An antibody Fv designed against bacteriohemerythrin

The target was bacteriohemerythrin, a bacterial member of a family of oxygen-binding, non-heme iron proteins. The site was a mostly helical surface, with an acidic stretch running beside a group of hydrophobic side chains.

Target sequence: MQQKYINWDEKFSVHVEIIDSQHKKLFESINTLLQLMEKEIIIEDLEEILDDMFDYFDYHFSSEEKLIKKHPEFEHHRQRHLEFINNVKEYNNKFLAKDPEIIAEKMFVFLSEWLQNHILREDRYSFDYLQKHNLLKDEA

Starting heavy and light variable domains: VH: EVQLVESGGGLVQPGGSLRLSCAASGFLFEIYIIHWVRQAPGKGLEWVAYINLDDGSTSYADSVKGRFTISADTSKNTAYLQMNSLRAEDTAVYYCARGRLFLGYRILFRYWGQGTLVTVSS VL: DIQMTQSPSSLSASVGDRVTITCRASQSISNYLAWYQQKPGKAPKLLIYSANKLRSGVPSRFSGSGSGTDFTLTISSLQPEDFATYYCQQTEYLPATFGQGTKVEIK

Predicted complex (target, then binder):
Amino acid sequence: MQQKYINWDEKFSVHVEIIDSQHKKLFESINTLLQLMEKEIIIEDLEEILDDMFDYFDYHFSSEEKLIKKHPEFEHHRQRHLEFINNVKEYNNKFLAKDPEIIAEKMFVFLSEWLQNHILREDRYSFDYLQKHNLLKDEA
Amino acid sequence: EVQLVESGGGLVQPGGSLRLSCAASGFLFEIYIIHWVRQAPGKGLEWVAYINLDDGSTSYADSVKGRFTISADTSKNTAYLQMNSLRAEDTAVYYCARGRLFLGYRILFRYWGQGTLVTVSS
Amino acid sequence: DIQMTQSPSSLSASVGDRVTITCRASQSISNYLAWYQQKPGKAPKLLIYSANKLRSGVPSRFSGSGSGTDFTLTISSLQPEDFATYYCQQTEYLPATFGQGTKVEIK
Repeated sequence: MQQKYINWDEKFSVHVEIIDSQHKKLFESINTLLQLMEKEIIIEDLEEILDDMFDYFDYHFSSEEKLIKKHPEFEHHRQRHLEFINNVKEYNNKFLAKDPEIIAEKMFVFLSEWLQNHILREDRYSFDYLQKHNLLKDEA
Repeated sequence: EVQLVESGGGLVQPGGSLRLSCAASGFLFEIYIIHWVRQAPGKGLEWVAYINLDDGSTSYADSVKGRFTISADTSKNTAYLQMNSLRAEDTAVYYCARGRLFLGYRILFRYWGQGTLVTVSS
Repeated sequence: DIQMTQSPSSLSASVGDRVTITCRASQSISNYLAWYQQKPGKAPKLLIYSANKLRSGVPSRFSGSGSGTDFTLTISSLQPEDFATYYCQQTEYLPATFGQGTKVEIK
């Protein structure tokens, strides 16, 4: 089955510019996995892309958590970020290491579904609440 | 930014023990393999050990097997190298390094700490 | 264990020179070879992986070639910041093994 590129849409906006820009960067990074799959994959190229992407997820989670700390359900939201880490570990445990095309496909499906659902279900809810109650301090 | 900071080096007599720490930041620590690589003064690089933080598995170079133990505390994002029964030939700068993301036997060191010196001398 | 042999052990060169360093593995390692640069008192820095792939952020004057047992690192126009020791490393087999190093000196 061919995978489709994920495209930014205004439905993903949390109306916080720095977070929206980080989400857009993650969309672009995840789509790079599809671009890689259009050619014969060298495992080291795949790993470099995933390394950079996971380092950016860490940065993004830190940025997000600083802004949402005042949300009454902050710990629930942070738990979703911890579950992301556990899901990545599960994929690492399942890999037989020698088929980079399978790794790239499975990572693309996981990352694209996780990110889109997390934005729509967790991030928007958290940021809508914080904006409604004037709890955002977005001074960098 | 990915950072690895080693500590715990020093002067120790032969037969002694020392524990090195590798404090990590700026990455999802638990999904990587962490390695120790050493360099004797004026010499080349020698791989020492790894721990796969994903599944807890470890491996050791023959020169240190039975004397060194690698471990980690994921709550502190820190790997450790416990070194027992130290010998003069263990004198080296010890680096920790972030290895590959996925399980496999290919070993590549993309990120390194600055190193900590261990001197084994009477 | 796979033995890695670098040549030469040291060389002297001027800024602007083309520099070539070779690395030989004791058995075939396909293209699973990395090159590192190390300056005095610093940790090694990865330059090239998979024999010929430049790490992001590494200047294009660095290039690698080879497969099987024979590999080459080339610096097309040596710069002042390139004076360092270079190591090859086979990435295929455990234990990881490194070449003895090649020191590149000015003049």

All structures and outcomes here were computed, and no affinity was measured. Numbering runs sequentially along each chain, not by an antibody scheme. Binder residues are marked heavy or light, and all others belong to the target.

In the starting model, heavy CDR-H1 lay against Phe54, Ile85 and Val88, CDR-H3 met the acidic stretch around Glu47 and Asp51, and the light chain sat near Glu44. A script made each variant from the best design so far, called the parent sequence.

Heavy R106F replaced a CDR-H3 arginine that only grazed Ile43 and Glu44. It was predicted to be harmless but of no clear benefit, and the parent sequence stayed. The phenylalanine rested against Ile43, and light Ser50 gained packing on Glu44, but these contacts apparently added little.

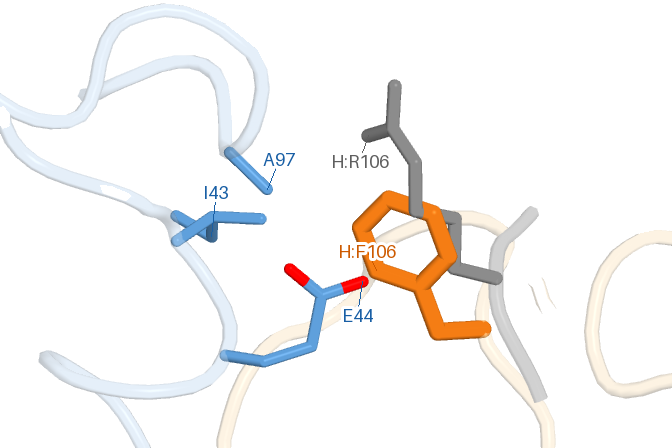
Heavy R106F near Ile43, Glu44 and Ala97, with the old side chain gray, the new one orange and target residues blue. These views use one predicted model apiece and draw its polar contacts as dashes; the text counts only contacts that most of the models share.

Heavy L28S changed a CDR-H1 leucine that lay against Phe54, Asp58 and Ile85. The variant was predicted to bind far worse and was dropped. It could not be placed reliably on the target, so its contacts were unknown. A small, polar serine probably could not cover the hydrophobic surface that leucine had buried.

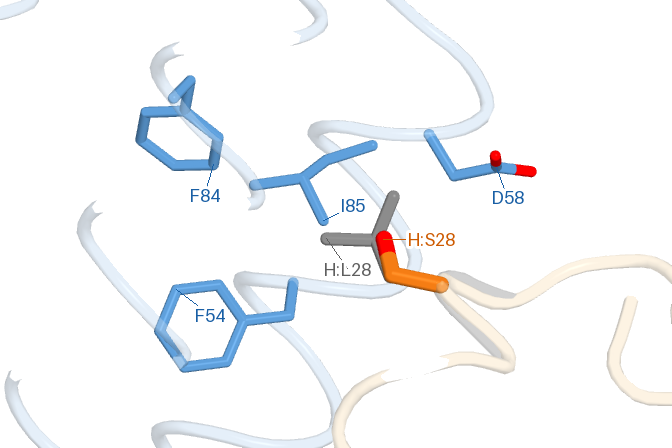
Heavy L28S laid onto the earlier pose, beside Phe54, Asp58 and Ile85.

Heavy Y32E+R110K altered neighbors of Asp51. In CDR-H1, heavy Tyr32 had packed against it and hydrogen-bonded to it, while in CDR-H3, heavy Arg110 had formed salt bridges with Glu47 and Asp51 and touched Glu48. The modelled interaction got much weaker, with no dependable pose, and the pair was discarded. Repulsion between the new glutamate and Asp51 was a plausible cause, though this variant could not separate the replacements.

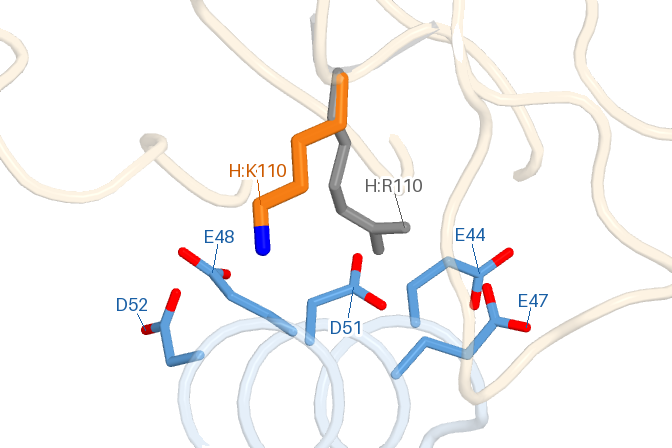
Heavy R110K laid onto the earlier pose, near Glu47, Glu48 and Asp51.

Heavy I31M exchanged a CDR-H1 isoleucine that sat on Phe54 and Val88 and made a backbone hydrogen bond to Asn92. This was predicted to impair binding severely and was not kept. Methionine still reached Phe54 and Val88 and added Lys89, but the bond to Asn92 was absent. The longer, more flexible side chain may have seated the loop less well than the branched one.

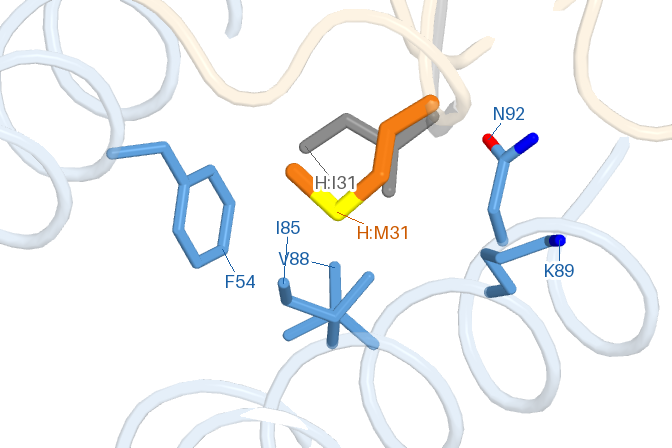
Heavy I31M among Phe54, Val88, Lys89 and Asn92.

Heavy R110K+Y111H replaced the arginine that bridged Glu47 and Asp51, together with the adjacent tyrosine, which only brushed Asp55. The variant was predicted to bind better and became the parent sequence. Heavy Lys110 formed salt bridges with Glu48 and Asp51, heavy His111 had no persistent target contact, and heavy Arg100 lost its packing on Glu44. Lysine may have fitted this cluster of acids better while preserving the charge, but the pair alone could not show which replacement mattered.

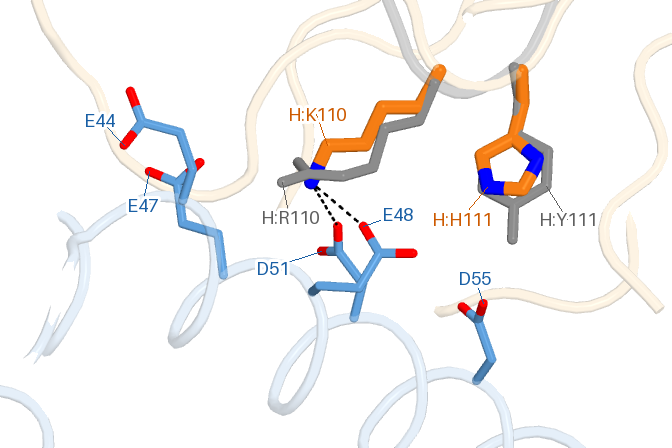
Heavy R110K+Y111H near Glu47, Glu48, Asp51 and Asp55.

Heavy E30N removed a CDR-H1 glutamate that lay along Lys89 and formed a salt bridge with it. The replacement was predicted to be harmful, so glutamate stayed. Asparagine made only glancing contact with Ile85 and Lys89, which suggested that the charge pair had been useful.

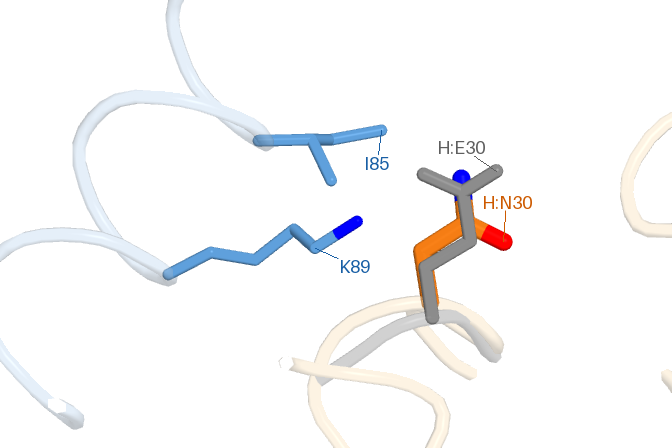
Heavy E30N beside Ile85 and Lys89.

Light Y49R changed a framework tyrosine that rested on Glu44. This variant was expected to be a weaker binder and was set aside. The arginine formed salt bridges with Asp45 and Glu48 in place of that packing. Such bridges may not have repaid the cost of losing the ring, desolvating the charges and ordering a flexible side chain.

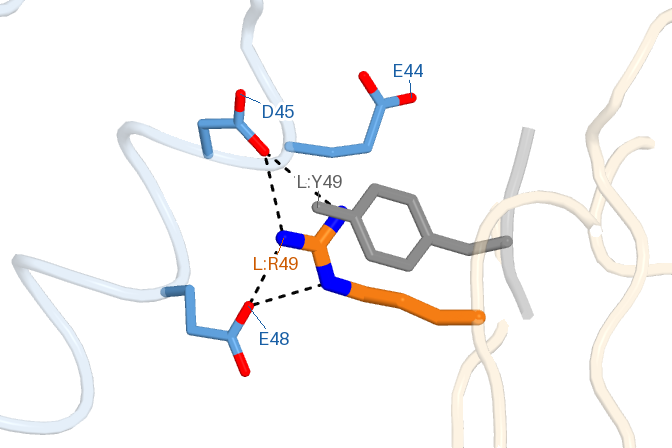
Light Y49R near Glu44, Asp45 and Glu48.

Heavy K110R put arginine back where lysine paired with Glu48 and Asp51, leaving heavy His111 in place. The modelled interaction got weaker, and lysine was retained. Arginine bridged Glu47 as well as Glu48 and Asp51, so the contacts did not explain the loss. The comparison did isolate the position, showing a predicted preference for lysine when histidine followed it.

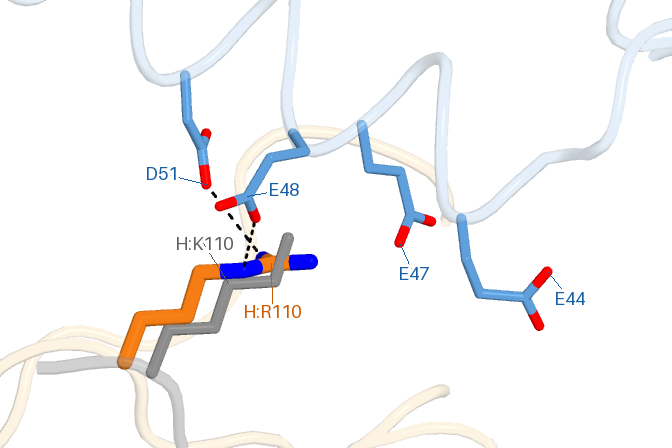
Heavy K110R facing Glu47, Glu48 and Asp51.

Heavy F27H replaced a CDR-H1 phenylalanine whose contact with the target was a backbone hydrogen bond to Asp58. It was predicted to be very harmful and was rejected. Histidine kept that bond, packed against Phe61, Glu65 and Ile85, and hydrogen-bonded to Glu65, but the pose shifted. Heavy Ile31 left Phe54 and gained Lys89, and heavy Tyr32 lost its hold on Asp51. Those losses seemed to outweigh the gains, even with new salt bridges from heavy Arg98 to Asp51 and heavy Arg100 to Glu48.

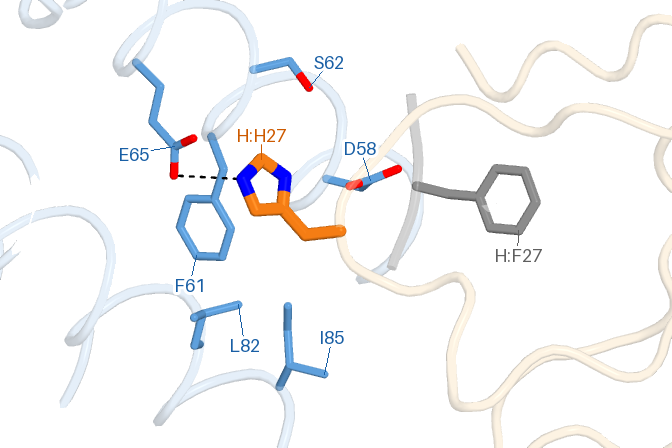
Heavy F27H near Asp58, Phe61, Glu65 and Ile85, with the old binder laid onto the new pose.

Heavy I31F+D54Y placed aromatic rings where the isoleucine met Phe54 and Val88 and where a CDR-H2 aspartate touched Lys89. The pair was predicted to bind much worse and went no further. Heavy Phe31 contacted Phe54, Ile85, Val88 and Lys89, while heavy Tyr54 packed against Lys89 and Asn93 and hydrogen-bonded to Asn93 and the Lys89 backbone. Elsewhere, heavy Phe102 lost contact with Phe95. The added bulk may have disturbed the fit, although neither replacement could be blamed alone.

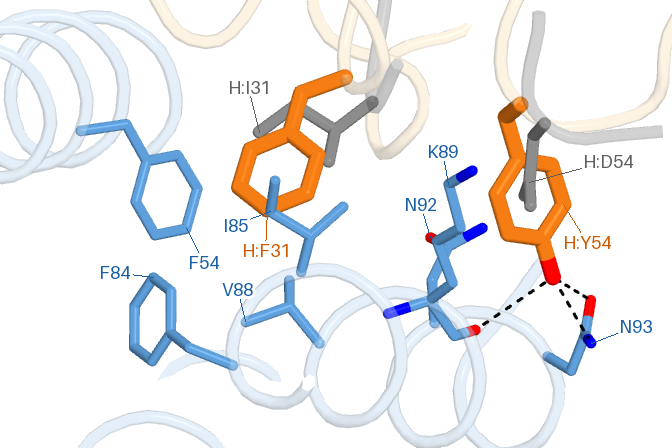
Heavy I31F+D54Y with Phe54, Val88, Lys89 and Asn93.

Heavy I33P changed a CDR-H1 isoleucine that had no lasting contact with the target. It was predicted to improve binding and joined the parent sequence. Proline made no steady contact either, so direct interactions offered no explanation. Its restricted backbone may have helped hold the neighboring heavy Ile31 and heavy Tyr32 in a suitable conformation.

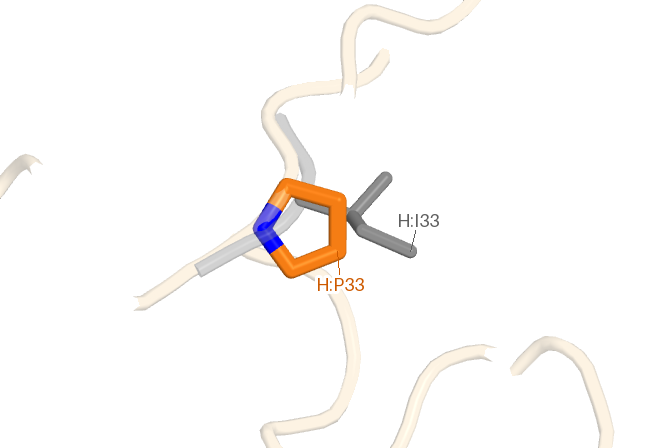
Heavy I33P, with no target residue close enough to be drawn.

Heavy F102Y added a hydroxyl to a CDR-H3 residue that nestled among Ile43, Glu47, Leu50, Ala97 and Ile103 and made a backbone hydrogen bond to Glu47. The modelled interaction was essentially unchanged, and phenylalanine stayed. Tyrosine retained only the packing against Glu47, Leu50 and Ile103, which was perhaps the part that mattered most.

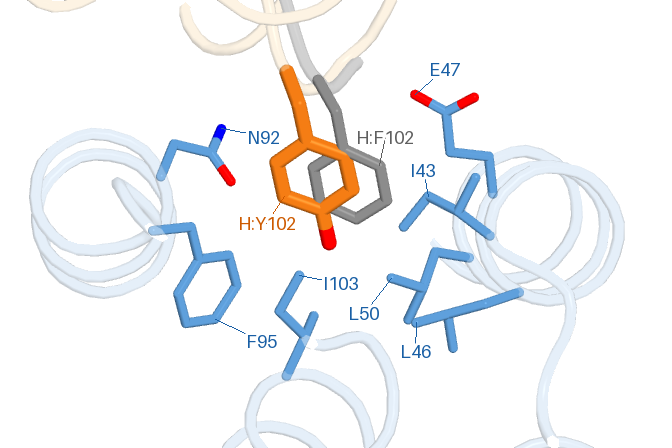
Heavy F102Y among Ile43, Glu47, Leu50 and Ile103.

Heavy L28Y+R100H replaced the leucine on Phe54, Asp58 and Ile85, along with a CDR-H3 arginine that formed salt bridges with Glu44 and Glu47 and lay against the latter. The result was expected to be a far weaker binder and was not carried forward. No reliable pose emerged. Tyrosine may have crowded the leucine's niche, and a mostly neutral histidine would be a poor substitute in the salt bridges; either could have contributed.

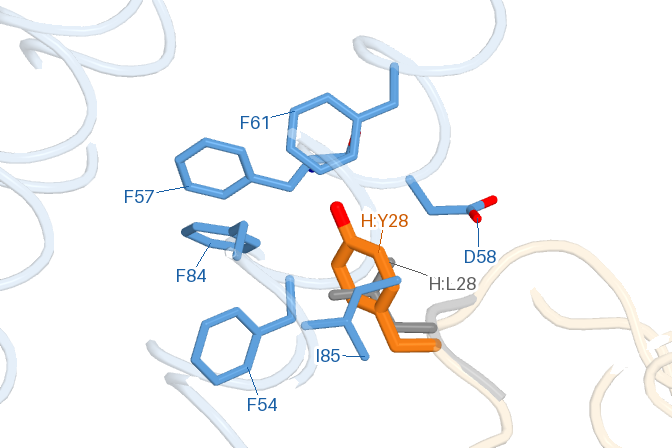
Heavy L28Y laid onto the earlier pose, near Phe54, Asp58, Phe61 and Ile85.

Heavy G26S+F27Y changed a CDR-H1 glycine that skimmed Asp55 and Asp58, and the phenylalanine whose backbone bonded to Asp58. Together they were predicted to impair binding greatly, leaving the parent sequence as it was. Serine hydrogen-bonded to Asp58. Tyrosine kept the backbone bond, hydrogen-bonded to Glu65 and packed against Phe61, Glu65, His81, Leu82 and Ile85, while light Lys53 gained a salt bridge with Asp45. However, heavy Glu30 lost its packing on Ile85, heavy Ile31 on Phe54, and heavy Asp54 on Lys89. As with histidine at heavy position 27, reaching Glu65 may have drawn the loop off its seat, though the serine's share was unknown.

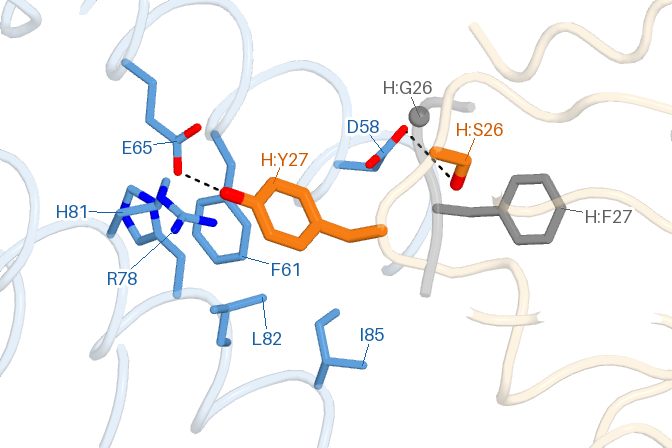
Heavy G26S+F27Y near Asp58, Phe61, Glu65 and His81, with the old binder laid onto the new pose.

Heavy Y32N+R100K exchanged the tyrosine on Asp51 and the arginine paired with Glu44 and Glu47. The variant was predicted to bind far worse and was discarded, with no trustworthy placement on the target. Asparagine probably lacked the ring's reach and packing surface, and lysine may not have reproduced arginine's geometry, but their effects were not separated.

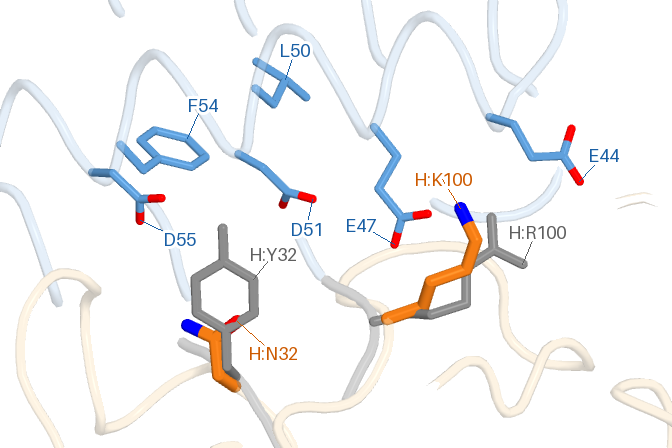
Heavy Y32N+R100K laid onto the earlier pose, near Glu44, Glu47 and Asp51.

The best design overall carried heavy I33P+R110K+Y111H. It had a confidently modelled interface and was predicted to bind far better than the starting Fv.

Final sequence: VH: EVQLVESGGGLVQPGGSLRLSCAASGFLFEIYPIHWVRQAPGKGLEWVAYINLDDGSTSYADSVKGRFTISADTSKNTAYLQMNSLRAEDTAVYYCARGRLFLGYRILFKHWGQGTLVTVSS VL: DIQMTQSPSSLSASVGDRVTITCRASQSISNYLAWYQQKPGKAPKLLIYSANKLRSGVPSRFSGSGSGTDFTLTISSLQPEDFATYYCQQTEYLPATFGQGTKVEIK

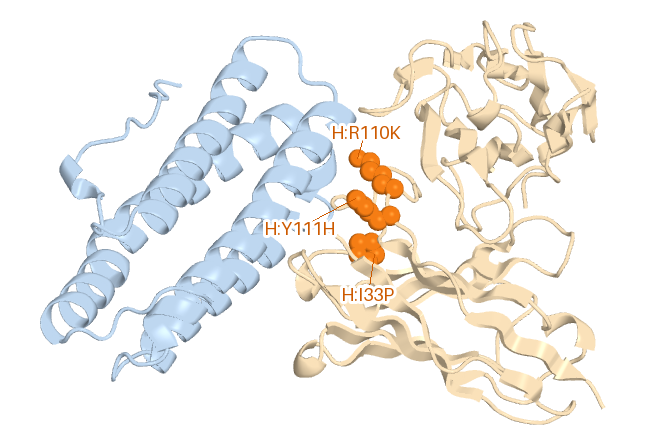
The whole final complex, with the target pale blue, the binder pale orange and the side chains that differ from the start as orange spheres.

Taken together, the predictions favored branched aliphatic side chains, heavy Leu28 and heavy Ile31, over the patch formed by Phe54, Ile85 and Val88. The best design also placed heavy Leu101 against Leu50 and Phe54, and an aromatic ring at heavy position 102 against Leu50 and Ile103, where phenylalanine and tyrosine served about equally. Along the acidic stretch, the favored arrangement had heavy Arg100 on Glu44 and Glu47, heavy Lys110 on Glu48 and Asp51, heavy Arg98 on Asp55 and heavy Tyr32 on Asp51, although of these only the lysine was tested alone. The models also preferred an acid at heavy position 30 facing Lys89, tyrosine at light position 49 against Glu44, and proline at heavy position 33, just outside the contacts.

The predictions argued against a small polar residue at heavy position 28, a longer side chain at heavy position 31, and polar rings at heavy position 27 that reached toward Glu65. They also disfavored every paired replacement that removed heavy Tyr32 or heavy Arg100. Extra contacts were a poor guide to predicted binding, especially when they came at the expense of CDR-H1's existing fit against Phe54 and Asp51.